Interviewer: The target is a metalloenzyme domain-containing protein from Bacillota: MKKVILILVDGLRPDAVESCGNPYGKELLGKGSYSLKAETVYPSVTLPCHVSLFLSVPPERHGTTTNTYTPQVRPINGLCEQLRLGNRKCAFFYNWEELRDLSRPSSLAYSYYVSGDINTYEKANEMVTENAISYIKEEKPDFAFVYLGLTDHVGHSHGWMGKEYMEACSLSLEEIRRIVDPFEAEYTIIITADHGGHGRSHGSREQEDMLIPLICIGPDFKPGKVFEDANICDIAPTIAALTETERAAEWEGKSLCVSAVSS

The starting nanobody, numbered sequentially like the target, is: EVQLVESGGRLVRTGGSLRLSCAASGRTSDIYAMGWFRQAPGKEREVVAAIFNLLGSTWHADFVKGRFTISRDNAKNTVYLQMNSLKPEDTAVYYCAAGFYVEDPDADAYWGQGTQVTVSS

Modelled complex:
């Protein structure tokens, strides 16, 4: 079985991975299997997309359609709930407070939050990355979720694809490198976004909002292979398969790797 | 290598329109972006508009939004800048660039020779 780190860069467009000016973006695509045309869910809004990632169902099913969490009338166990049923150790590291409801507190061994609004997102990205590296080295969780909020913040304040956004993408790629370098031999690493953006916003069905990068690095993923038809809802089933943990029956996504149990 | 040949720059009156063309030739397969920059006398070169290869999406600087439109003809490896509602402050040498980064336009980019656009009052 594998241990997994999921790194999510909020608002990272797939074309910015190649074009932001940081050569590490192209290096990442060569390290693993990837898609630069994976799809998020509609509405392409941060919290709905994250809930769909962790519950592996679209917003129509889980009921969260805005950045205000809506408790499920008919509950579905999310990724961390299923991992805990398999006795897997989970940890969160994030800098946007609305992610506080993404998992039950009892499903997490550790939860680190630092406000990007209070500390700046530049500093908060660094703090999230440093805390994640320190904790993973010492405690070796089976699953770690790392959320980096700078790129979305800059996209809203300065616009997507301009100089400021590209600089934020480059900085976020450096934070990714800081996590990948020490852990890629021990952990399977998945790198993605929740949505893209255009103008100073997102939330639409347009390709610039809906298409996300998805990069999977590890022994189960052939370097340089391109996924077809990948969706953000496929991430939870993929992590469950990698950790040899049962998926919830309601999950609609499909694992991007061969299940070790089924082979 | 990549070679870029610009055309279309000329003198035009305030409120007028102009279309710039940039034909690319050579080894173009690895180019992530193409676009237009401009440099007025005594000023730094600034990005005007870009088109990104992966999705064909476009980006325009705020100072030209609604007036300038970048487009591409993939069959001809040609990028265009349609310039409408021209103002005297648009007077500059316009450069086509390929493989540039918006963050650092001088890094690893191919540049054309530039074409002069002059907007008279």
């Amino acid at each position: 079985m594998k241990k997994v780190i999921l790194i999510l860069v909020d608002g990272l467009r797939p074309d910015a991975v190649e074009s932001c000016g940081n050569p590490y973006g192209k290096e990442l695509l060569g390290k693993g299997s990837y898609s630069l045309k994976a799809e998020t869910v509609y509405p392409s809004v941060t919290l709905p997309c994250h809930v769909s990632l962790f519950l592996s169902v679209p917003p129509e099913r889980h009921g969260t359609t805005t950045n205000t969490y809506t408790p499920q009338v008919r509950p579905i166990n999310g990724l961390c709930e299923q991992l805990r049923l398999g006795n897997r150790k989970c940890a969160f590291f994030y800098n946007w407070e609305e992610l506080r409801d993404l998992s039950r507190p009892s499903s997490l061994a550790y939860s680190y939050y630092v406000s990007g609004d209070i500390n700046t997102y530049e500093k908060a990205n660094e703090m999230v990355t440093e805390n994640a590296i320190s904790y993973i080295k010492e405690e070796k969780p089976d699953f770690a979720f790392v959320y980096l909020g700078l790129t979305d913040h800059v996209g809203h304040s300065h616009g997507w694809m301009g100089k400021e956004y590209m600089e934020a993408c480059s900085l976020s790629l450096e934070e990714i490198r800081r996590i990948v370098d020490p852990f890629e031999a021990e952990y399977t690493i998945i790198i993605t976004a929740d949505h893209g953006g255009h103008g100073r916003s997102h939330g639409s069905r347009e390709q610039e909002d809906m298409l996300i990068p998805l990069i999977c690095i590890g022994p189960d993923f052939k370097p340089g292979k391109v996924f077809e038809d990948a969706n953000i809802c496929d991430i939870a089933p993929t992590i469950a398969a990698l950790t040899e943990t049962e998926r919830a029956a309601e999950w609609e996504g499909k694992s991007l790797c061969v299940s070790a149990v089924s082979s | 290598e990549v070679q870029l040949v610009e055309s279309g720059g000329r003198l035009v009156r305030t409120g007028g329109s102009l279309r710039l063309s940039c034909a690319a030739s050579g080894r173009t397969s690895d180019i992530y972006a193409m676009g237009w920059f401009r440099q007025a006398p005594g000023k730094e070169r600034e990005v005007v508009a870009a088109i990104f290869n992966l999705l064909g999406s476009t980006w325009h600087a705020d100072f030209v939004k609604g007036r300038f439109t970048i487009s591409r003809d993939n069959a001809k490896n040609t990028v265009y800048l349609q310039m409408n509602s021209l103002k005297p402050e648009d007077t500059a040498v316009y450069y086509c660039a390929a493989g540039f980064y918006v963050e650092d336009p001088d890094a690893d980019a191919y540049w054309g020779q530039g074409t002069q656009v002059t907007v008279s009052s």

All structures and binding changes here are computed predictions, not observations.

For the first candidate, what is the predicted effect on binding of the nanobody mutations Tyr32 to Asn and Leu54 to Lys?

Designer: Strongly negative, so the starting design stays. In it, Tyr32 in CDR1 lies against the target's Glu18 and Ser19 and hydrogen-bonds to its Lys26. Leu54 in CDR2 rests on the target's Pro14, Asp15 and Leu36. The candidate has no reliable pose. A charged lysine may suit that partly nonpolar patch poorly.

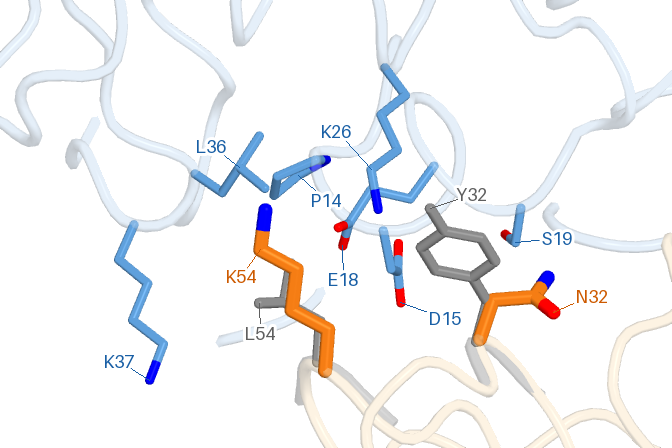
Tyr32 to Asn and Leu54 to Lys on the earlier pose, with old side chains gray, new ones orange and target residues, including Pro14, Glu18 and Lys26, blue. These views use one predicted model apiece and draw its polar contacts as dashes; a bond that most other predictions lack is treated as absent in the text.

Interviewer: Is Tyr32 to Ala with Glu103 to Gly better, worse or the same?

Designer: Far better in the prediction, and it becomes the best design so far. Ala32 still meets the target's Glu18 and Ser19, without the bond to Lys26. In CDR3, Glu103 grazed several target residues, including Glu167, whereas glycine only brushes Lys163. The binder's Leu55 also gains a backbone hydrogen bond to target Gln207. Shedding bulk, or an acid near another acid, may let the loops settle, but neither mutation is tried alone.

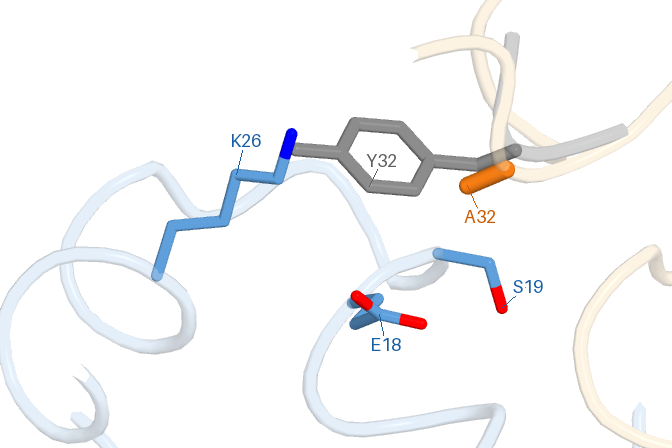
Tyr32 to Ala beside target Glu18, Ser19 and Lys26.

Interviewer: Does adding Ser57 to Tyr and Tyr101 to Leu reduce affinity?

Designer: Yes, predicted affinity falls sharply. Ser57 hydrogen-bonded to the target's Arg13 and Asp15 and sat against its Glu208, while Tyr101 leaned on target Met166. The candidate cannot be placed with confidence. A large ring probably crowds the polar site that serine fits.

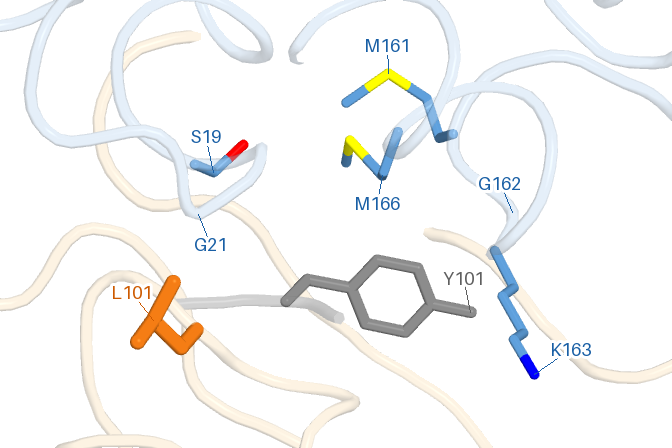
Tyr101 to Leu on the earlier pose, near target Gly21 and Met166.

Interviewer: What is the effect of Phe52 to Met with Leu54 to Val?

Designer: Very negative for modelled binding, with no dependable pose. Phe52 in CDR2 spanned the target's Asp15, Ser19, Met161 and Met166, and Leu54 reached its Pro14, Asp15, Leu36 and Lys37. Both replacements are nonpolar, which suggests shape matters: methionine lacks the flat ring, and valine is shorter than leucine.

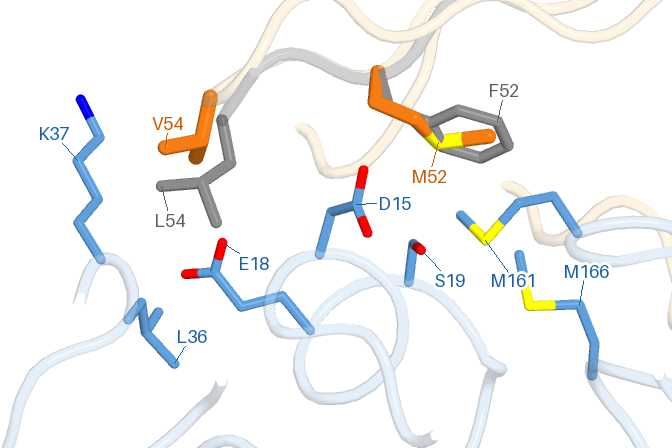
Phe52 to Met and Leu54 to Val on the earlier pose, near target Leu36, Met161 and Met166.

Interviewer: How does Asp30 to Asn with Phe52 to Ile compare with the best design so far?

Designer: It is predicted to be far worse. Asp30 only skimmed target Lys26, so I suspect the loss of the ring against the target's methionines. Without a trustworthy pose, that remains an inference.

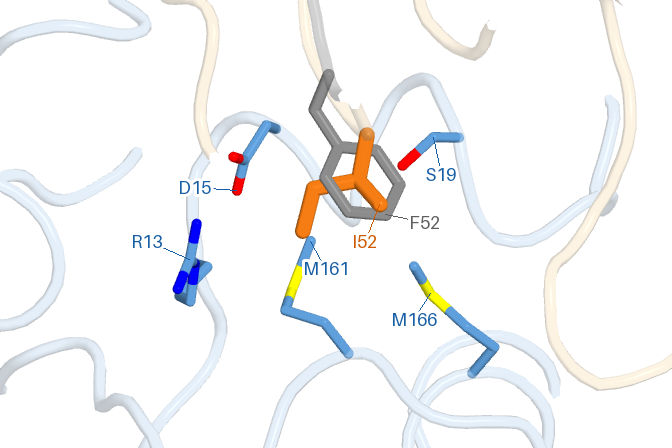
Phe52 to Ile on the earlier pose, near target Asp15, Met161 and Met166.

Interviewer: Do Leu55 to Thr and Trp59 to Tyr weaken binding?

Designer: Yes, computed binding is much weaker, and no clear pose emerges. In CDR2, Leu55 lay against target Asp15, its backbone bonded to Gln207, and Trp59 covered the target's Met161 and Gly162. Smaller, more polar replacements may cover those surfaces less well.

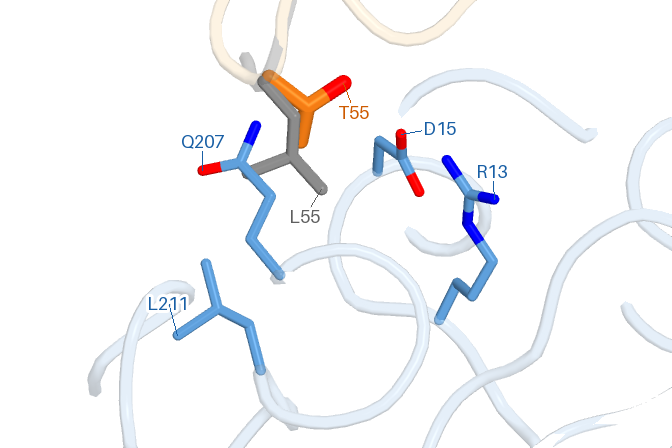
Leu55 to Thr on the earlier pose, near target Asp15 and Gln207.

Interviewer: And the effect of Leu54 to Met with Leu55 to Tyr?

Designer: Strongly negative, as predicted. The two leucines sat together around target Asp15. A flexible methionine and a bulky tyrosine may not reproduce that fit, though their own contacts are too uncertain to describe.

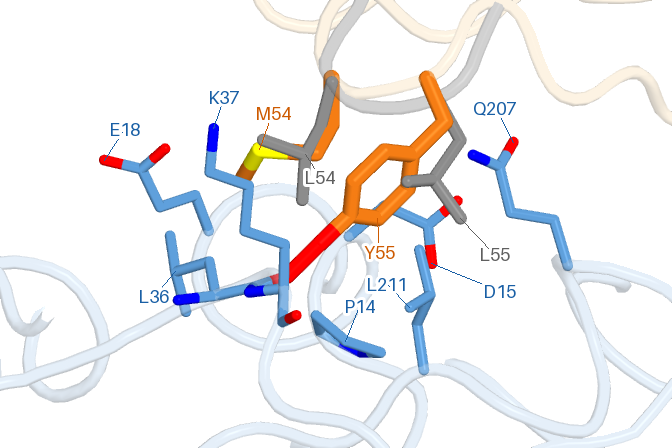
Leu54 to Met and Leu55 to Tyr near target Pro14, Asp15 and Gln207.

Interviewer: Is Gly103 to Gln with Ala109 to Leu better, worse or the same?

Designer: Worse, by the prediction. Gln103 hydrogen-bonds to the backbone of target Met161 and touches Met166, where glycine offered little. However, Ala32 loses the target's Glu18 and Ser19, and Phe52 loses its Asp15. Binder position 109 makes no lasting contact either way, so any influence it has is presumably indirect, perhaps through the shape of CDR3.

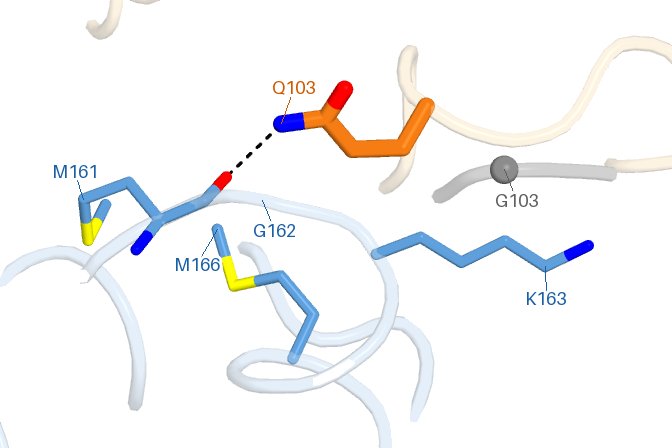
Gly103 to Gln beside target Met161, Gly162, Lys163 and Met166.

Interviewer: Does Leu54 to Trp with Gly103 to Gln lower affinity?

Designer: Yes, expected affinity drops, and the nanobody sits differently. Trp54 leaves the leucine's patch for the target's Val154, His158, Glu164 and Glu167, with a backbone hydrogen bond to the last. Gln103 now bonds to the backbone of target Glu18 and meets Gly21 and Pro23. Tryptophan may be too large for the original site.

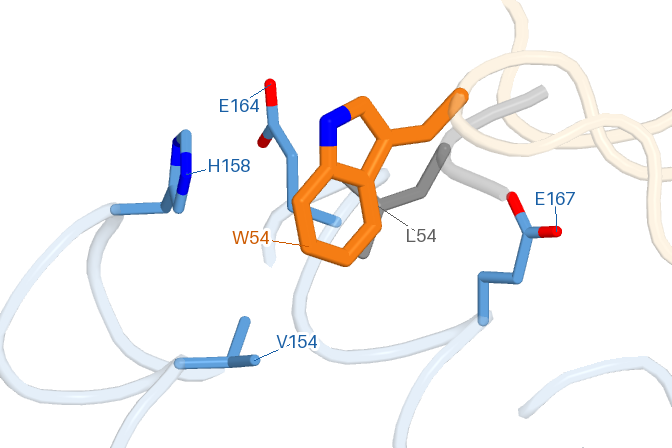
Leu54 to Trp, with the old binder laid onto the new pose, near target Val154, His158, Glu164 and Glu167.

Interviewer: What effect do Leu55 to His and Trp59 to Tyr have?

Designer: A large negative one on predicted binding, with no settled pose. This again replaces the side chains covering the target's Asp15, Met161 and Gly162. Both candidates with Tyr59 fare badly, but both also lose Leu55, so the causes cannot be separated.

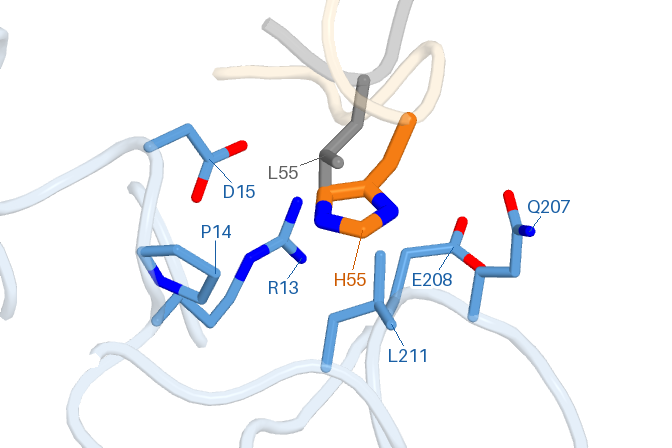
Leu55 to His near target Asp15, Gln207 and Leu211.

Interviewer: Is Ser57 to Asn with Tyr101 to Met better or worse than the best design so far?

Designer: Far worse, as modelled, and its placement is uncertain. Asparagine can hydrogen-bond, but may be too long to engage the target's Arg13 and Asp15 as serine does. Methionine also gives up the ring that rested on target Met166.

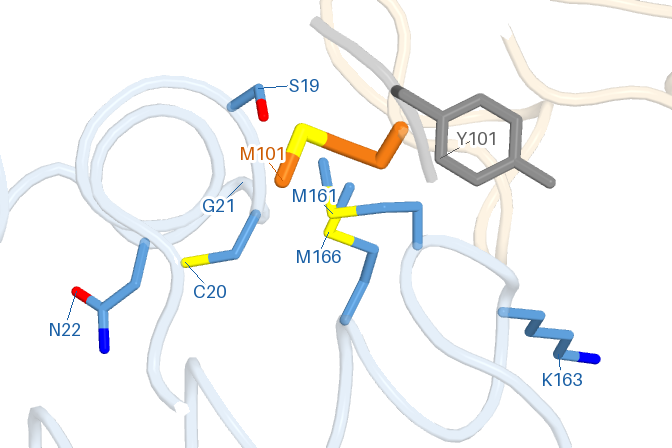
Tyr101 to Met on the earlier pose, near target Cys20, Gly21 and Met166.

Interviewer: Do Leu54 to Ile and Leu55 to Asp reduce affinity?

Designer: Yes, computed affinity drops steeply, leaving no credible pose. Isoleucine branches closer to the backbone and may fit the target's Pro14 and Leu36 less well. Aspartate would put a negative charge where leucine touched target Asp15, which plausibly repels it.

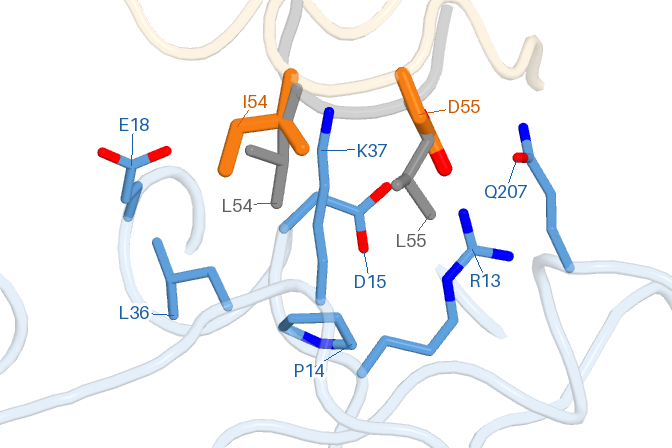
Leu54 to Ile and Leu55 to Asp on the earlier pose, near target Pro14, Asp15 and Leu36.

Interviewer: What is the predicted effect of Asn53 to Arg with Phe100 to Asp?

Designer: Negative. Asn53 had no stable contact, and Phe100 only grazed target Ser19. Now Arg53 forms a salt bridge with target Glu18, and Asp100 with target Lys26. Yet Phe52 loses target Asp15, and Leu55 loses its backbone bond to target Gln207. The new charge pairs may come at the cost of shifting CDR2.

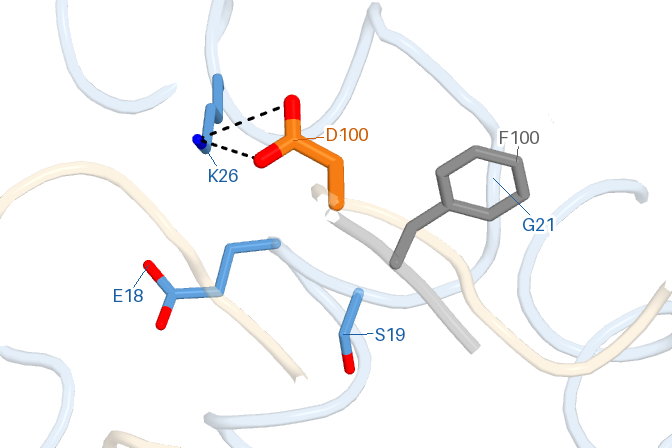
Phe100 to Asp near target Glu18, Ser19 and Lys26.

Interviewer: Is Leu54 to Glu with Ser57 to Ala better, worse or the same?

Designer: Much worse in the prediction, with no convincing pose. Glutamate would bring an acid beside target Asp15, and alanine lacks serine's hydroxyl for bonding to the target's Arg13 and Asp15. Either could be responsible.

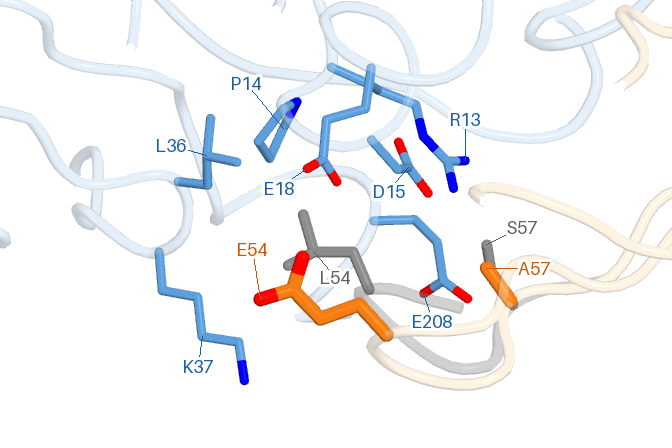
Leu54 to Glu and Ser57 to Ala on the earlier pose, near target Arg13, Asp15 and Leu36.

Interviewer: Does Phe100 to Asp with Gly103 to Gln reduce affinity?

Designer: No, it raises predicted affinity greatly, and both mutations are kept. Two positions that hardly met the target now engage it. Asp100 forms a salt bridge with target Lys26, while Gln103 hydrogen-bonds to the backbone of target Met161 and lies against Gly162 and Lys163. Each appeared earlier in losing candidates, so their partners there may have been the burden, or these two may need each other.

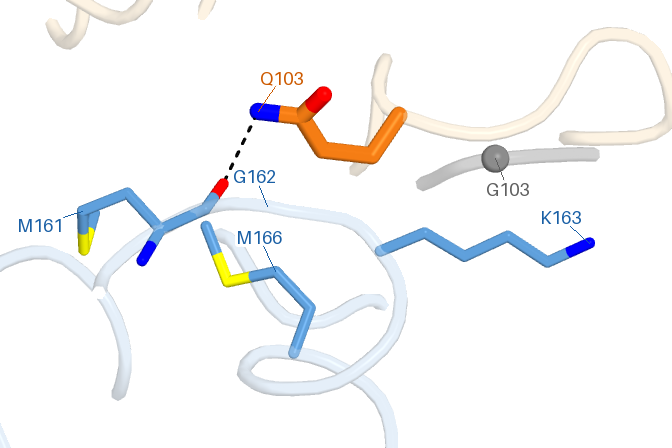
Gly103 to Gln beside target Met161, Gly162 and Lys163.

Interviewer: Which design is best overall?

Designer: That one, which is predicted to bind far better than the start. It carries Tyr32 to Ala, Phe100 to Asp and Glu103 to Gln: EVQLVESGGRLVRTGGSLRLSCAASGRTSDIAAMGWFRQAPGKEREVVAAIFNLLGSTWHADFVKGRFTISRDNAKNTVYLQMNSLKPEDTAVYYCAAGDYVQDPDADAYWGQGTQVTVSS

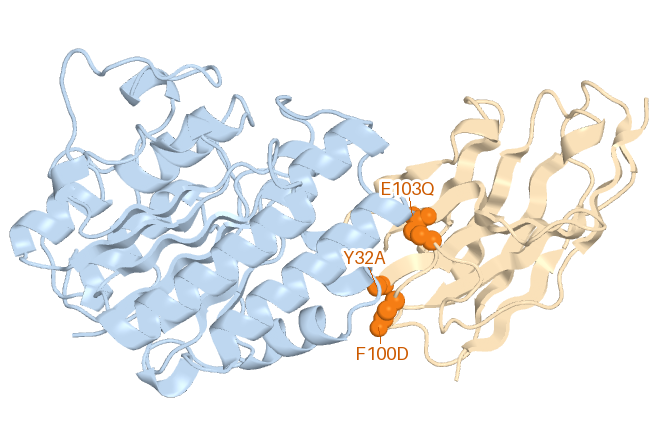
The final complex, with the target pale blue, the binder pale orange and side chains that differ from the start as orange spheres.

Interviewer: What does this target want from a binder?

Designer: The predictions favor a closely fitted CDR2: aromatic Phe52 against the target's Met161 and Met166, Trp59 over its Met161 and Gly162, leucines at 54 and 55 around its Asp15, and small, polar Ser57 bonding to its Arg13 and Asp15.

Elsewhere they favor a small Ala32, the Tyr101 ring on target Met166, Gln103 reaching the target's backbone, and acids facing lysines: Asp100 with target Lys26, and Asp104 with target Lys163.

Because the mutations come in pairs, these individual preferences are inferred. The predictions argue against reshaping the CDR2 side chains even conservatively, putting charge at binder positions 54 or 55, and gaining new contacts at the expense of existing ones.